Designing a small helical binder for a YdhG-like protein

The target is a YdhG-like domain-containing protein from Methanoregula sp., possibly one domain of it: MNEYADIDQYIAMFPEDTRTILETIRATIRREAPGAEEAIRYGIPTFRLGGRNLVHFAAFKDHTGFFPTPSGIEKFSRELSPYTTSKGTVQFPNGTPVPYDLIAKIVRFRAGESMSMRAKNRKKPKEQS

The starting binder is a minibinder of 63 residues: QEPEDEPMAAIFRSGVEELIEMMERDEDDEEARDLLDILEFIASQDPDLARYFERKLEKFARR

Co-folded model of the target and the binder:
């Protein structure tokens, strides 16, 4: 179900403060996982890498949701302890700074996890550009 | 009224429909698990969405 064509369209429906947060998360993911592709999955912004969902994010009334999968939550559980989490999700409350550096670390871990699987997807090019 | 609830509710309902389609295939599907985790989290935060989710899942389970 693609209610939105892309992440641009999704972000445009929110007020300026929320758009700035979402764009910064988007830029953070693009920087840390440069081979990932943008998509809309399940109605929310999604980055995919190697044909699989890498992370998702979305705006809610009182917080921003980040969905790095269970392995991302488990790996960074200590750093995420100040936030409300579930098995595969974390909430970043409005009114406090979003921890973009932590998001970056989580995305880097998830991208590396995708590479180390080596199931068979052609992996990512070795080039960093 | 909470302005963001209406768009989120529509997105949530669309996600539930997608989850049910994935479950109807009854295949091992990492994406279905991922989506289920997202939906359960959202539902735990909003009683109206939680009731909707439970009802849809019960109807699917009966089918």
């Amino acid at each position: 179900m693609n209610e939105y064509a892309d992440i641009d369209q999704y972000i445009a429906m929110f007020p300026e403060d929320t758009r700035t947060i979402l764009e910064t998360i988007r830029a953070t993911i693009r920087r840390e996982a440069p081979g990932a592709e943008e998509a809309i999955r399940y109605g929310i912004p999604t980055f995919r890498l190697g044909g699989r969902n890498l992370v998702h994010f979305a705006a809610f009334k009182d917080h921003t949701g980040f969905f790095p999968t269970p392995s991302g939550i488990e790996k960074f559980s200590r750093e995420l302890s100040p936030y409300t989490t579930s098995k595969g999700t974390v909430q970043f409350p409005n009114g406090t700074p979003v921890p973009y550096d932590l998001i970056a670390k989580i995305v880097r871990f998830r991208a590396g996890e995708s590479m180390s699987m080596r199931a068979k997807n052609r992996k990512k090019p070795k080039e960093q550009s | 009224q909470e302005p963001e609830d209406e768009p989120m509710a529509a997105i949530f309902r669309s996600g539930v429909e997608e989850l049910i389609e994935m479950m109807e295939r009854d295949e091992d599907d990492e994406e279905a698990r991922d989506l289920l985790d997202i939906l359960e989290f959202i539902a735990s935060q909003d009683p109206d969405l939680a009731r909707y989710f439970e009802r849809k899942l019960e109807k699917f389970a009966r089918r």

The site we are looking at spans helices, strands and loops of the target. The helices contribute residues such as Met13 and Thr18, the strands His56, Phe60, His63 and Phe67, and the loops Phe14, Pro15, Tyr42 and Lys87. Every structure and outcome here comes from computation, and none from measurement. Each trial changes the best design so far, which we call the parent sequence, and is compared with it. At the outset, the models cannot place the binder on the target with any confidence.

Trial 1. With Pro7Val, in the binder's first helix, predicted binding comes out about equal to that of the parent sequence. Valine restores the backbone amide hydrogen that proline lacks and offers a branched hydrophobic side chain. Neither version settles into a reliable pose, however, so we have no contacts to compare. The parent sequence stays.

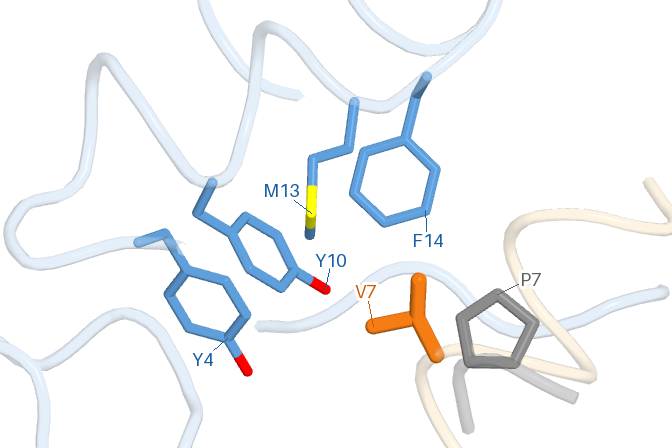
Pro7Val near target Tyr4, Tyr10, Met13 and Phe14, with the old side chain gray, the new one orange and the target's residues blue. The close-ups each come from a single predicted structure, whose polar contacts are dashed; the text goes by what most predictions agree on, which may be fewer bonds.

Trial 2. For the binder carrying Glu2Ser, the modelled association with the target is on par with that of the parent sequence. This removes a negative charge from the loop at the binder's amino terminus. The placement on the target is as uncertain as before, and we keep Glu2.

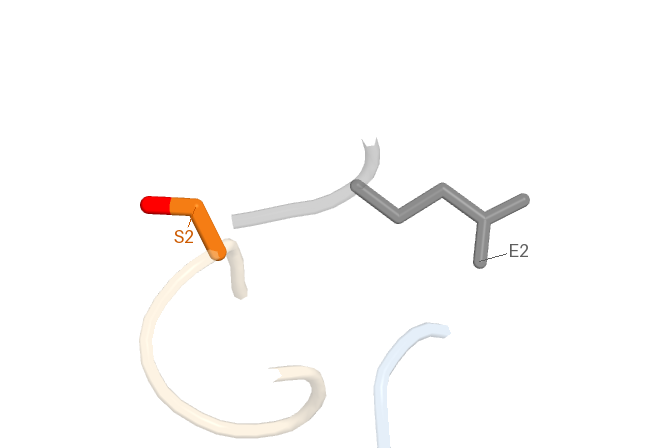
Glu2Ser, with the old binder laid onto the new pose and no target residue close enough to draw.

Trial 3. Taken together, Gly15Met in the first helix and Asp37Asn in the second appear to favor binding in the prediction. We now have a pose we can read. Binder Met15 rests against target Tyr42 and Ile44, and binder Asn37 lies against target Lys87. Methionine supplies a hydrophobic side chain where glycine had none, and it is also the better helix former. Asparagine keeps the size of aspartate while dropping the charge. Either could matter, and since they arrive together we cannot divide the credit. Both enter the parent sequence.

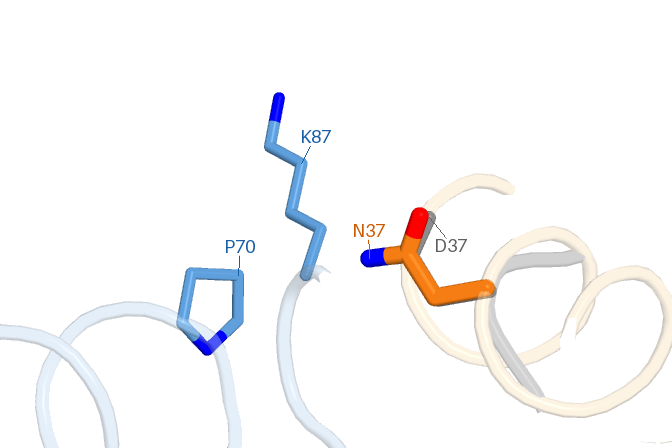
Asp37Asn, shown with target Pro70 and Lys87.

Trial 4. When Leu35Met is applied in the second helix, predicted contact with the target weakens sharply. In the parent sequence, binder Leu35 packs against target Tyr42. With methionine there, the binder loses its well-defined pose altogether. Both side chains are hydrophobic, so the likely difference is shape: compact, branched leucine may fit against the ring in a way that a longer, more flexible chain does not. Leu35 stays.

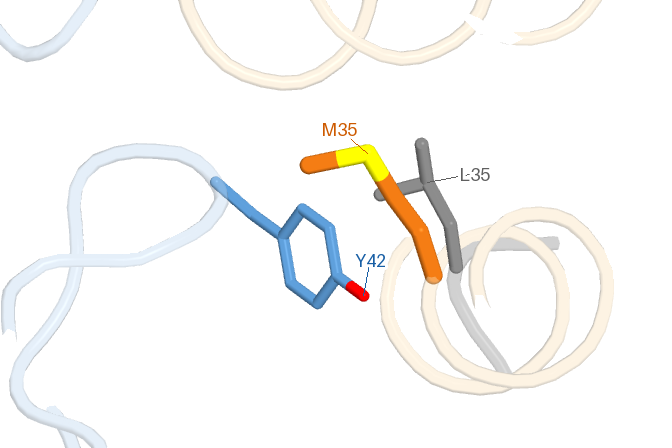
Leu35Met, shown with target Tyr42.

Trial 5. The Glu4Tyr substitution, at the start of the first helix, enhances predicted affinity for the target. The glutamate only grazes target Pro15 and Lys61. The tyrosine nestles against target Phe14, Pro15, Ala59, Phe60 and Lys61, and makes a hydrogen bond to Thr18. This patch is largely nonpolar with a hydroxyl close by, which plausibly suits a broad aromatic ring with a polar tip much better than a carboxylate. Tyr4 joins the parent sequence.

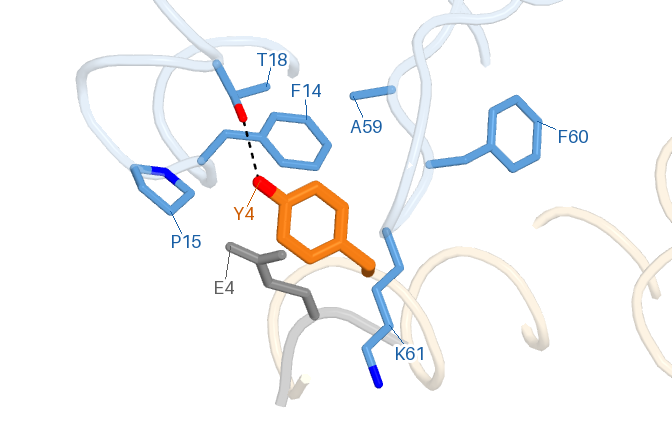
Glu4Tyr among target Phe14, Pro15, Thr18, Ala59, Phe60 and Lys61.

Trial 6. With Ile11Thr in the first helix and Gln45Leu in the second, computed binding comes out far weaker than for the parent sequence. Threonine still touches target Gly43, as isoleucine does, but has less nonpolar surface to offer. Leucine at 45 gives up the glutamine's hydrogen bond to target His63 and leans on Phe60 instead. Elsewhere, binder Met15 loses its contact with target Ile44, while binder Asp34 gains a hydrogen bond to target His56. Poorer packing and the lost bond to His63 are both reasonable suspects, and this trial cannot separate them. Neither substitution is kept.

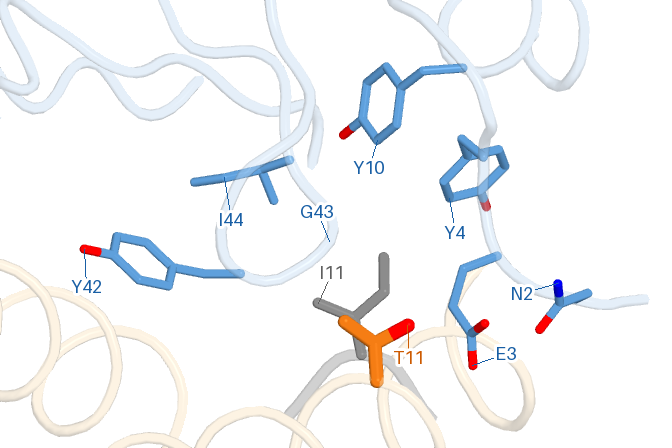
Ile11Thr, shown with target Asn2, Glu3, Tyr4, Tyr10, Tyr42, Gly43 and Ile44.

Trial 7. For the binder carrying Ser14Lys, in the first helix, the predicted association is disfavored relative to the parent sequence. The serine has no consistent partner on the target, and the lysine just brushes target Glu3. We might expect opposite charges to help, but so faint a contact probably offers little. The contacts do not explain why the result is actually worse. Ser14 remains.

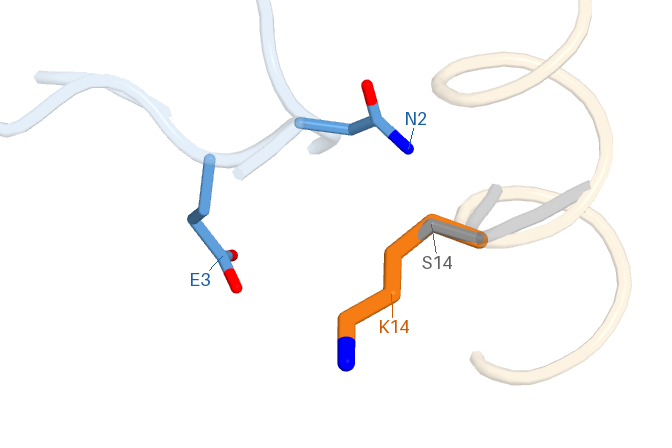
Ser14Lys, shown with target Asn2 and Glu3.

Trial 8. Taken on its own, Glu2Ser, now tried in a binder that has a defined pose, appears to be binding-neutral in the model. Neither glutamate nor serine holds a lasting contact with the target from this terminal loop. That fits a position lying outside the working interface, and the parent sequence is unchanged.

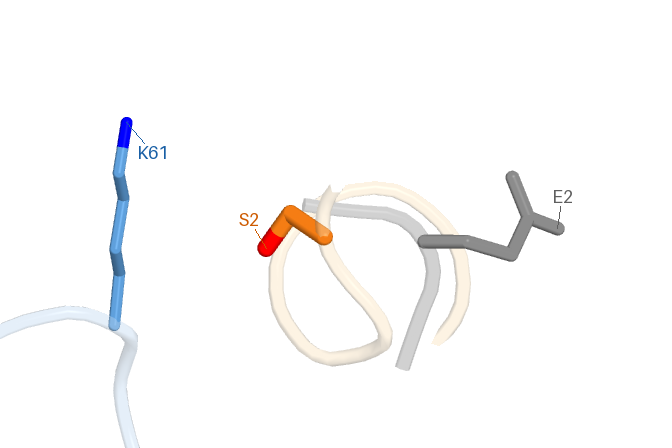
Glu2Ser, shown with target Lys61.

Trial 9. When Glu31Leu and Ile42Asn are applied, both in the second helix, contact with the target is expected to weaken greatly. In the parent sequence, binder Glu31 forms salt bridges with target Arg41 and Arg48, and binder Ile42 packs against target Phe60. The variant can no longer be placed with confidence. Notice that each substitution goes against the local chemistry: a hydrocarbon replaces the partner of the arginines, and a polar amide replaces the partner of an aromatic ring. Either or both could be responsible, and both are dropped.

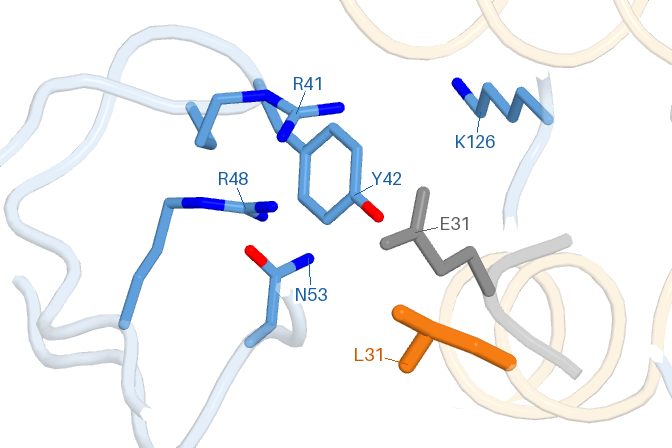
Glu31Leu, with the variant laid onto the earlier design's pose, near target Arg41, Tyr42, Arg48, Asn53 and Lys126.

Trial 10. The Tyr4Asn substitution strongly reduces predicted affinity for the target. The binder's tyrosine covers target Phe14, Pro15, Ala59, Phe60 and Lys61 and hydrogen-bonds to Thr18, whereas asparagine keeps no steady hold on the target at all. Asparagine can make hydrogen bonds too, but it is short and has no ring. Read alongside the earlier glutamate, this suggests that polarity is not enough here and that the site rewards aromatic bulk and reach. We keep the binder's Tyr4.

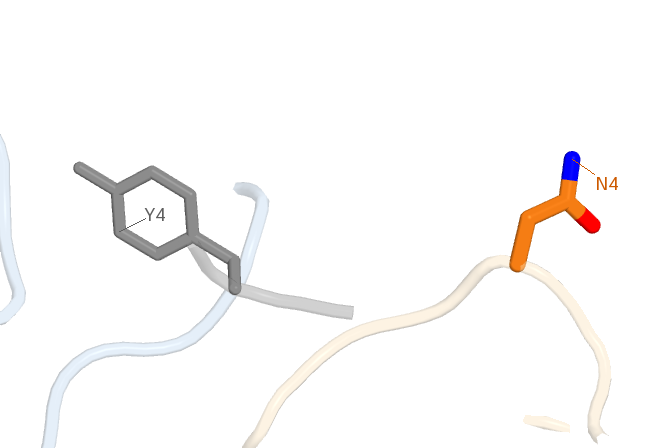
Tyr4Asn, with the old binder laid onto the new pose and no target residue close enough to draw.

Trial 11. With Glu18Arg, in the first helix, predicted binding comes out stronger than for the parent sequence. Both the old and the new side chain pack against target Tyr42, so the contacts alone do not account for the gain. One possibility is that arginine, with its long aliphatic stem and flat, positive guanidinium group, makes a better partner for an aromatic ring than a carboxylate does. Arg18 is carried forward.

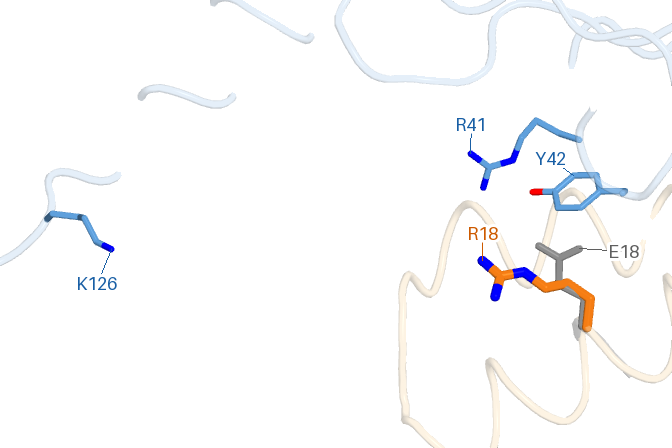
Glu18Arg, shown with target Arg41, Tyr42 and Lys126.

Trial 12. For the binder carrying Ser14Lys, this time alongside Arg18, the modelled association is disfavored relative to the parent sequence. The serine makes only a glancing contact with target Met1, while the lysine forms a salt bridge with target Glu3. So lysine loses ground whether it merely brushes that glutamate or pairs with it. Perhaps a charge pair near the end of the target chain gains too little to pay for accommodating a long side chain, though the contacts do not show the cause. Ser14 stays.

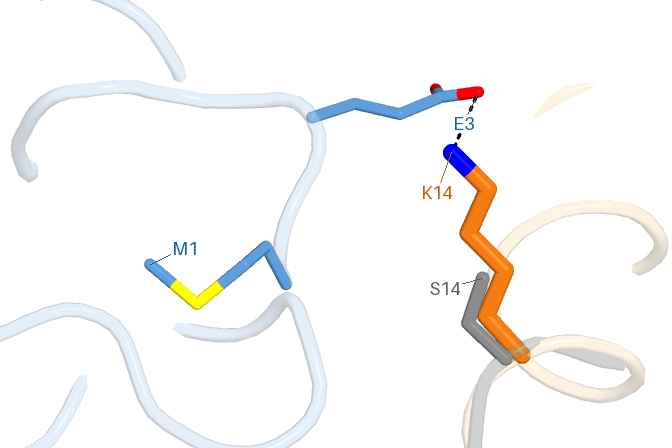
Ser14Lys, shown with target Met1 and Glu3.

Trial 13. Taken on its own, Met23Arg, late in the first helix, appears neutral for predicted binding. Neither side chain makes a persistent contact with the target. Even a switch from hydrophobic to charged goes unnoticed, presumably because this position is away from the interface. The parent sequence keeps Met23.

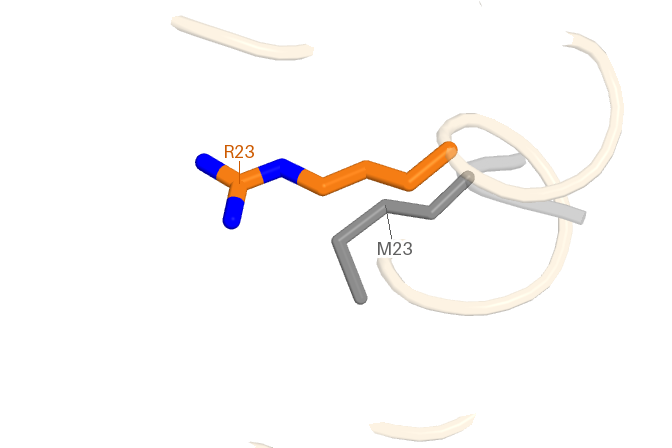
Met23Arg, with no target residue close enough to draw.

Trial 14. When Phe41Tyr is applied in the second helix, computed contact with the target weakens markedly. Both rings pack against target Phe60, Phe67, Thr89 and Gln91. The tyrosine adds a hydrogen bond to target His63, and binder Gln45 loses its own bond to that histidine. The new bond therefore comes in place of an existing one. We can infer that the hydroxyl competes with Gln45, or is awkward to bury in this pocket. Phe41 is retained.

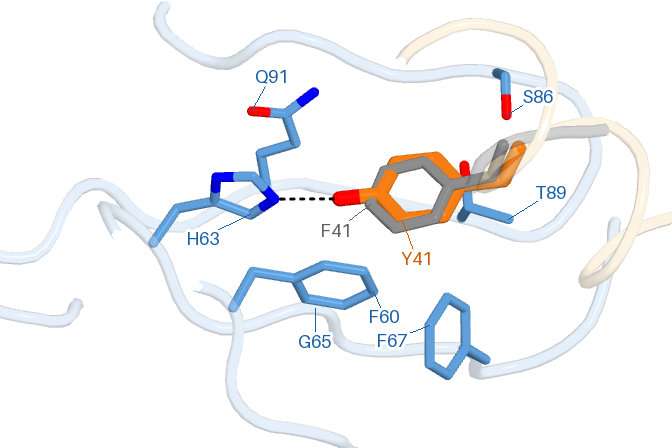
Phe41Tyr among target Phe60, His63, Gly65, Phe67, Ser86, Thr89 and Gln91.

Trial 15. The paired substitutions Pro7Val and Phe41Ala reduce predicted affinity for the target. Valine touches target Met13, just as proline does. Alanine keeps only the contact with target Thr89, giving up Phe60, Phe67 and Gln91. The rest of the interface shifts as well: binder Asp34 gains a hydrogen bond to target His56, and binder Ile38 comes against target Tyr42 as binder Arg18 leaves it. Emptying an aromatic pocket looks costly, but with two changes at once we cannot assign the loss to it. The parent sequence stands.

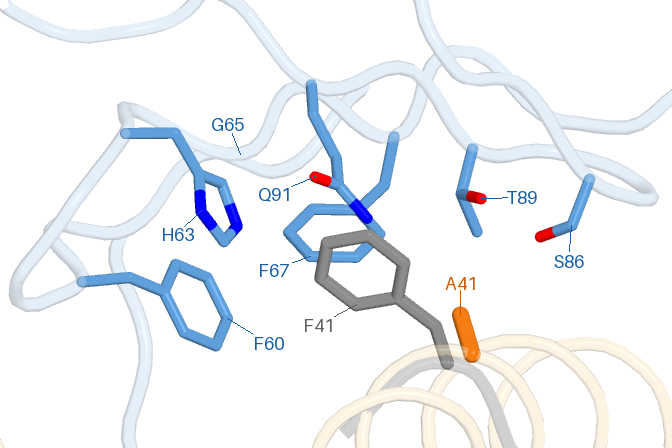
Phe41Ala among target Phe60, His63, Gly65, Phe67, Ser86, Thr89 and Gln91.

Trial 16. With Pro7Val alone, predicted binding comes out far weaker than for the parent sequence. Both residues pack against target Met13, so the contacts offer no explanation. Proline may help shape the first turn of the helix, close to the binder's Tyr4. The neutral result in trial 1 probably reflects having no settled pose to disturb. This loss is also larger than that of the pair in trial 15, so that pair gives us no evidence that Phe41Ala is harmful in itself. Pro7 stays.

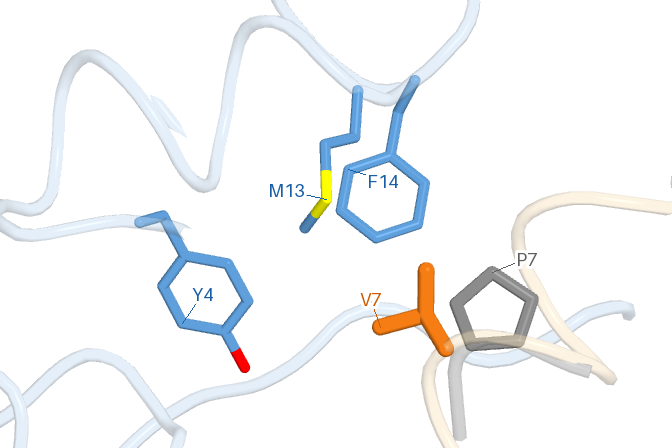
Pro7Val, shown with target Tyr4, Met13 and Phe14.

Trial 17. For the binder carrying Asp34Asn, in the second helix, the computed association is disfavored relative to the parent sequence. Both side chains lie against target Thr69, and they are nearly the same size. That points to the negative charge, or to the carboxylate's way of accepting hydrogen bonds, although no change in contacts confirms it. We keep Asp34.

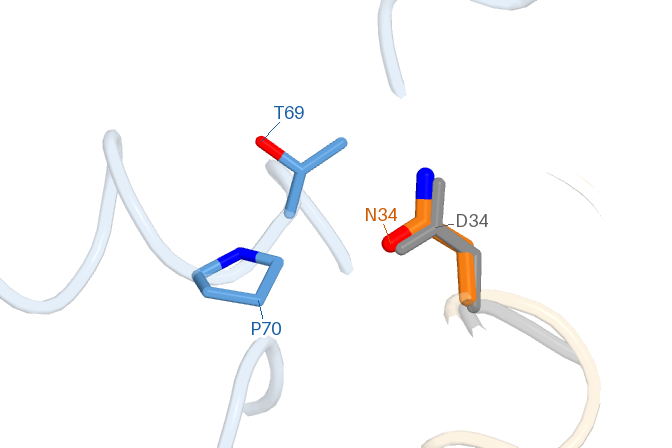
Asp34Asn, shown with target Thr69 and Pro70.

The best design overall is the one from trial 11, carrying Glu4Tyr, Gly15Met, Glu18Arg and Asp37Asn. Its predicted binding is far better than that of the start, and its interface is modelled with confidence.

Its sequence is: QEPYDEPMAAIFRSMVERLIEMMERDEDDEEARDLLNILEFIASQDPDLARYFERKLEKFARR

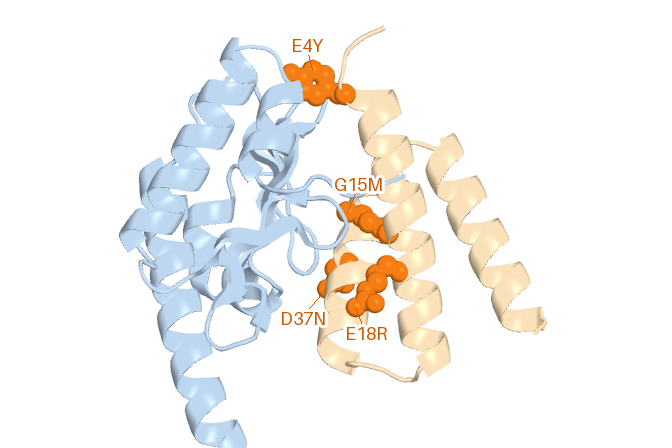
The whole final complex, with the target pale blue, the binder pale orange and the side chains that differ from the start as orange spheres.

So what does this target want from a binder? The predictions favor two helices that cover its aromatic residues. On the first helix, they favor tyrosine at position 4, lying against target Phe14 and Phe60 and hydrogen-bonded to Thr18, followed by proline at 7 against target Met13. Around target Tyr42, they favor branched leucine at binder position 35 and arginine over glutamate at 18. Binder Met15 packs there too, though its support is shared with Asn37, which sits against target Lys87.

On the second helix, the predictions favor phenylalanine over tyrosine at 41, between target Phe60 and Phe67, with binder Gln45 left to bond with target His63, and aspartate over asparagine at 34. Binder Ile11, Glu31, Ile42 and Gln45 are sensible to keep, but each was changed only as part of a pair, and Glu31's salt bridges are not among the final model's contacts. Binder Met8 and Ile38 add nonpolar packing that no trial tests, while positions 2 and 23 seem indifferent to the changes tried.

The predictions advise against asparagine or glutamate at binder position 4, valine at 7, lysine at 14, methionine at 35 and an added hydroxyl at 41. More generally, they favor preserving the fit against the target's rings, and they warn that an extra salt bridge or hydrogen bond need not make a better design.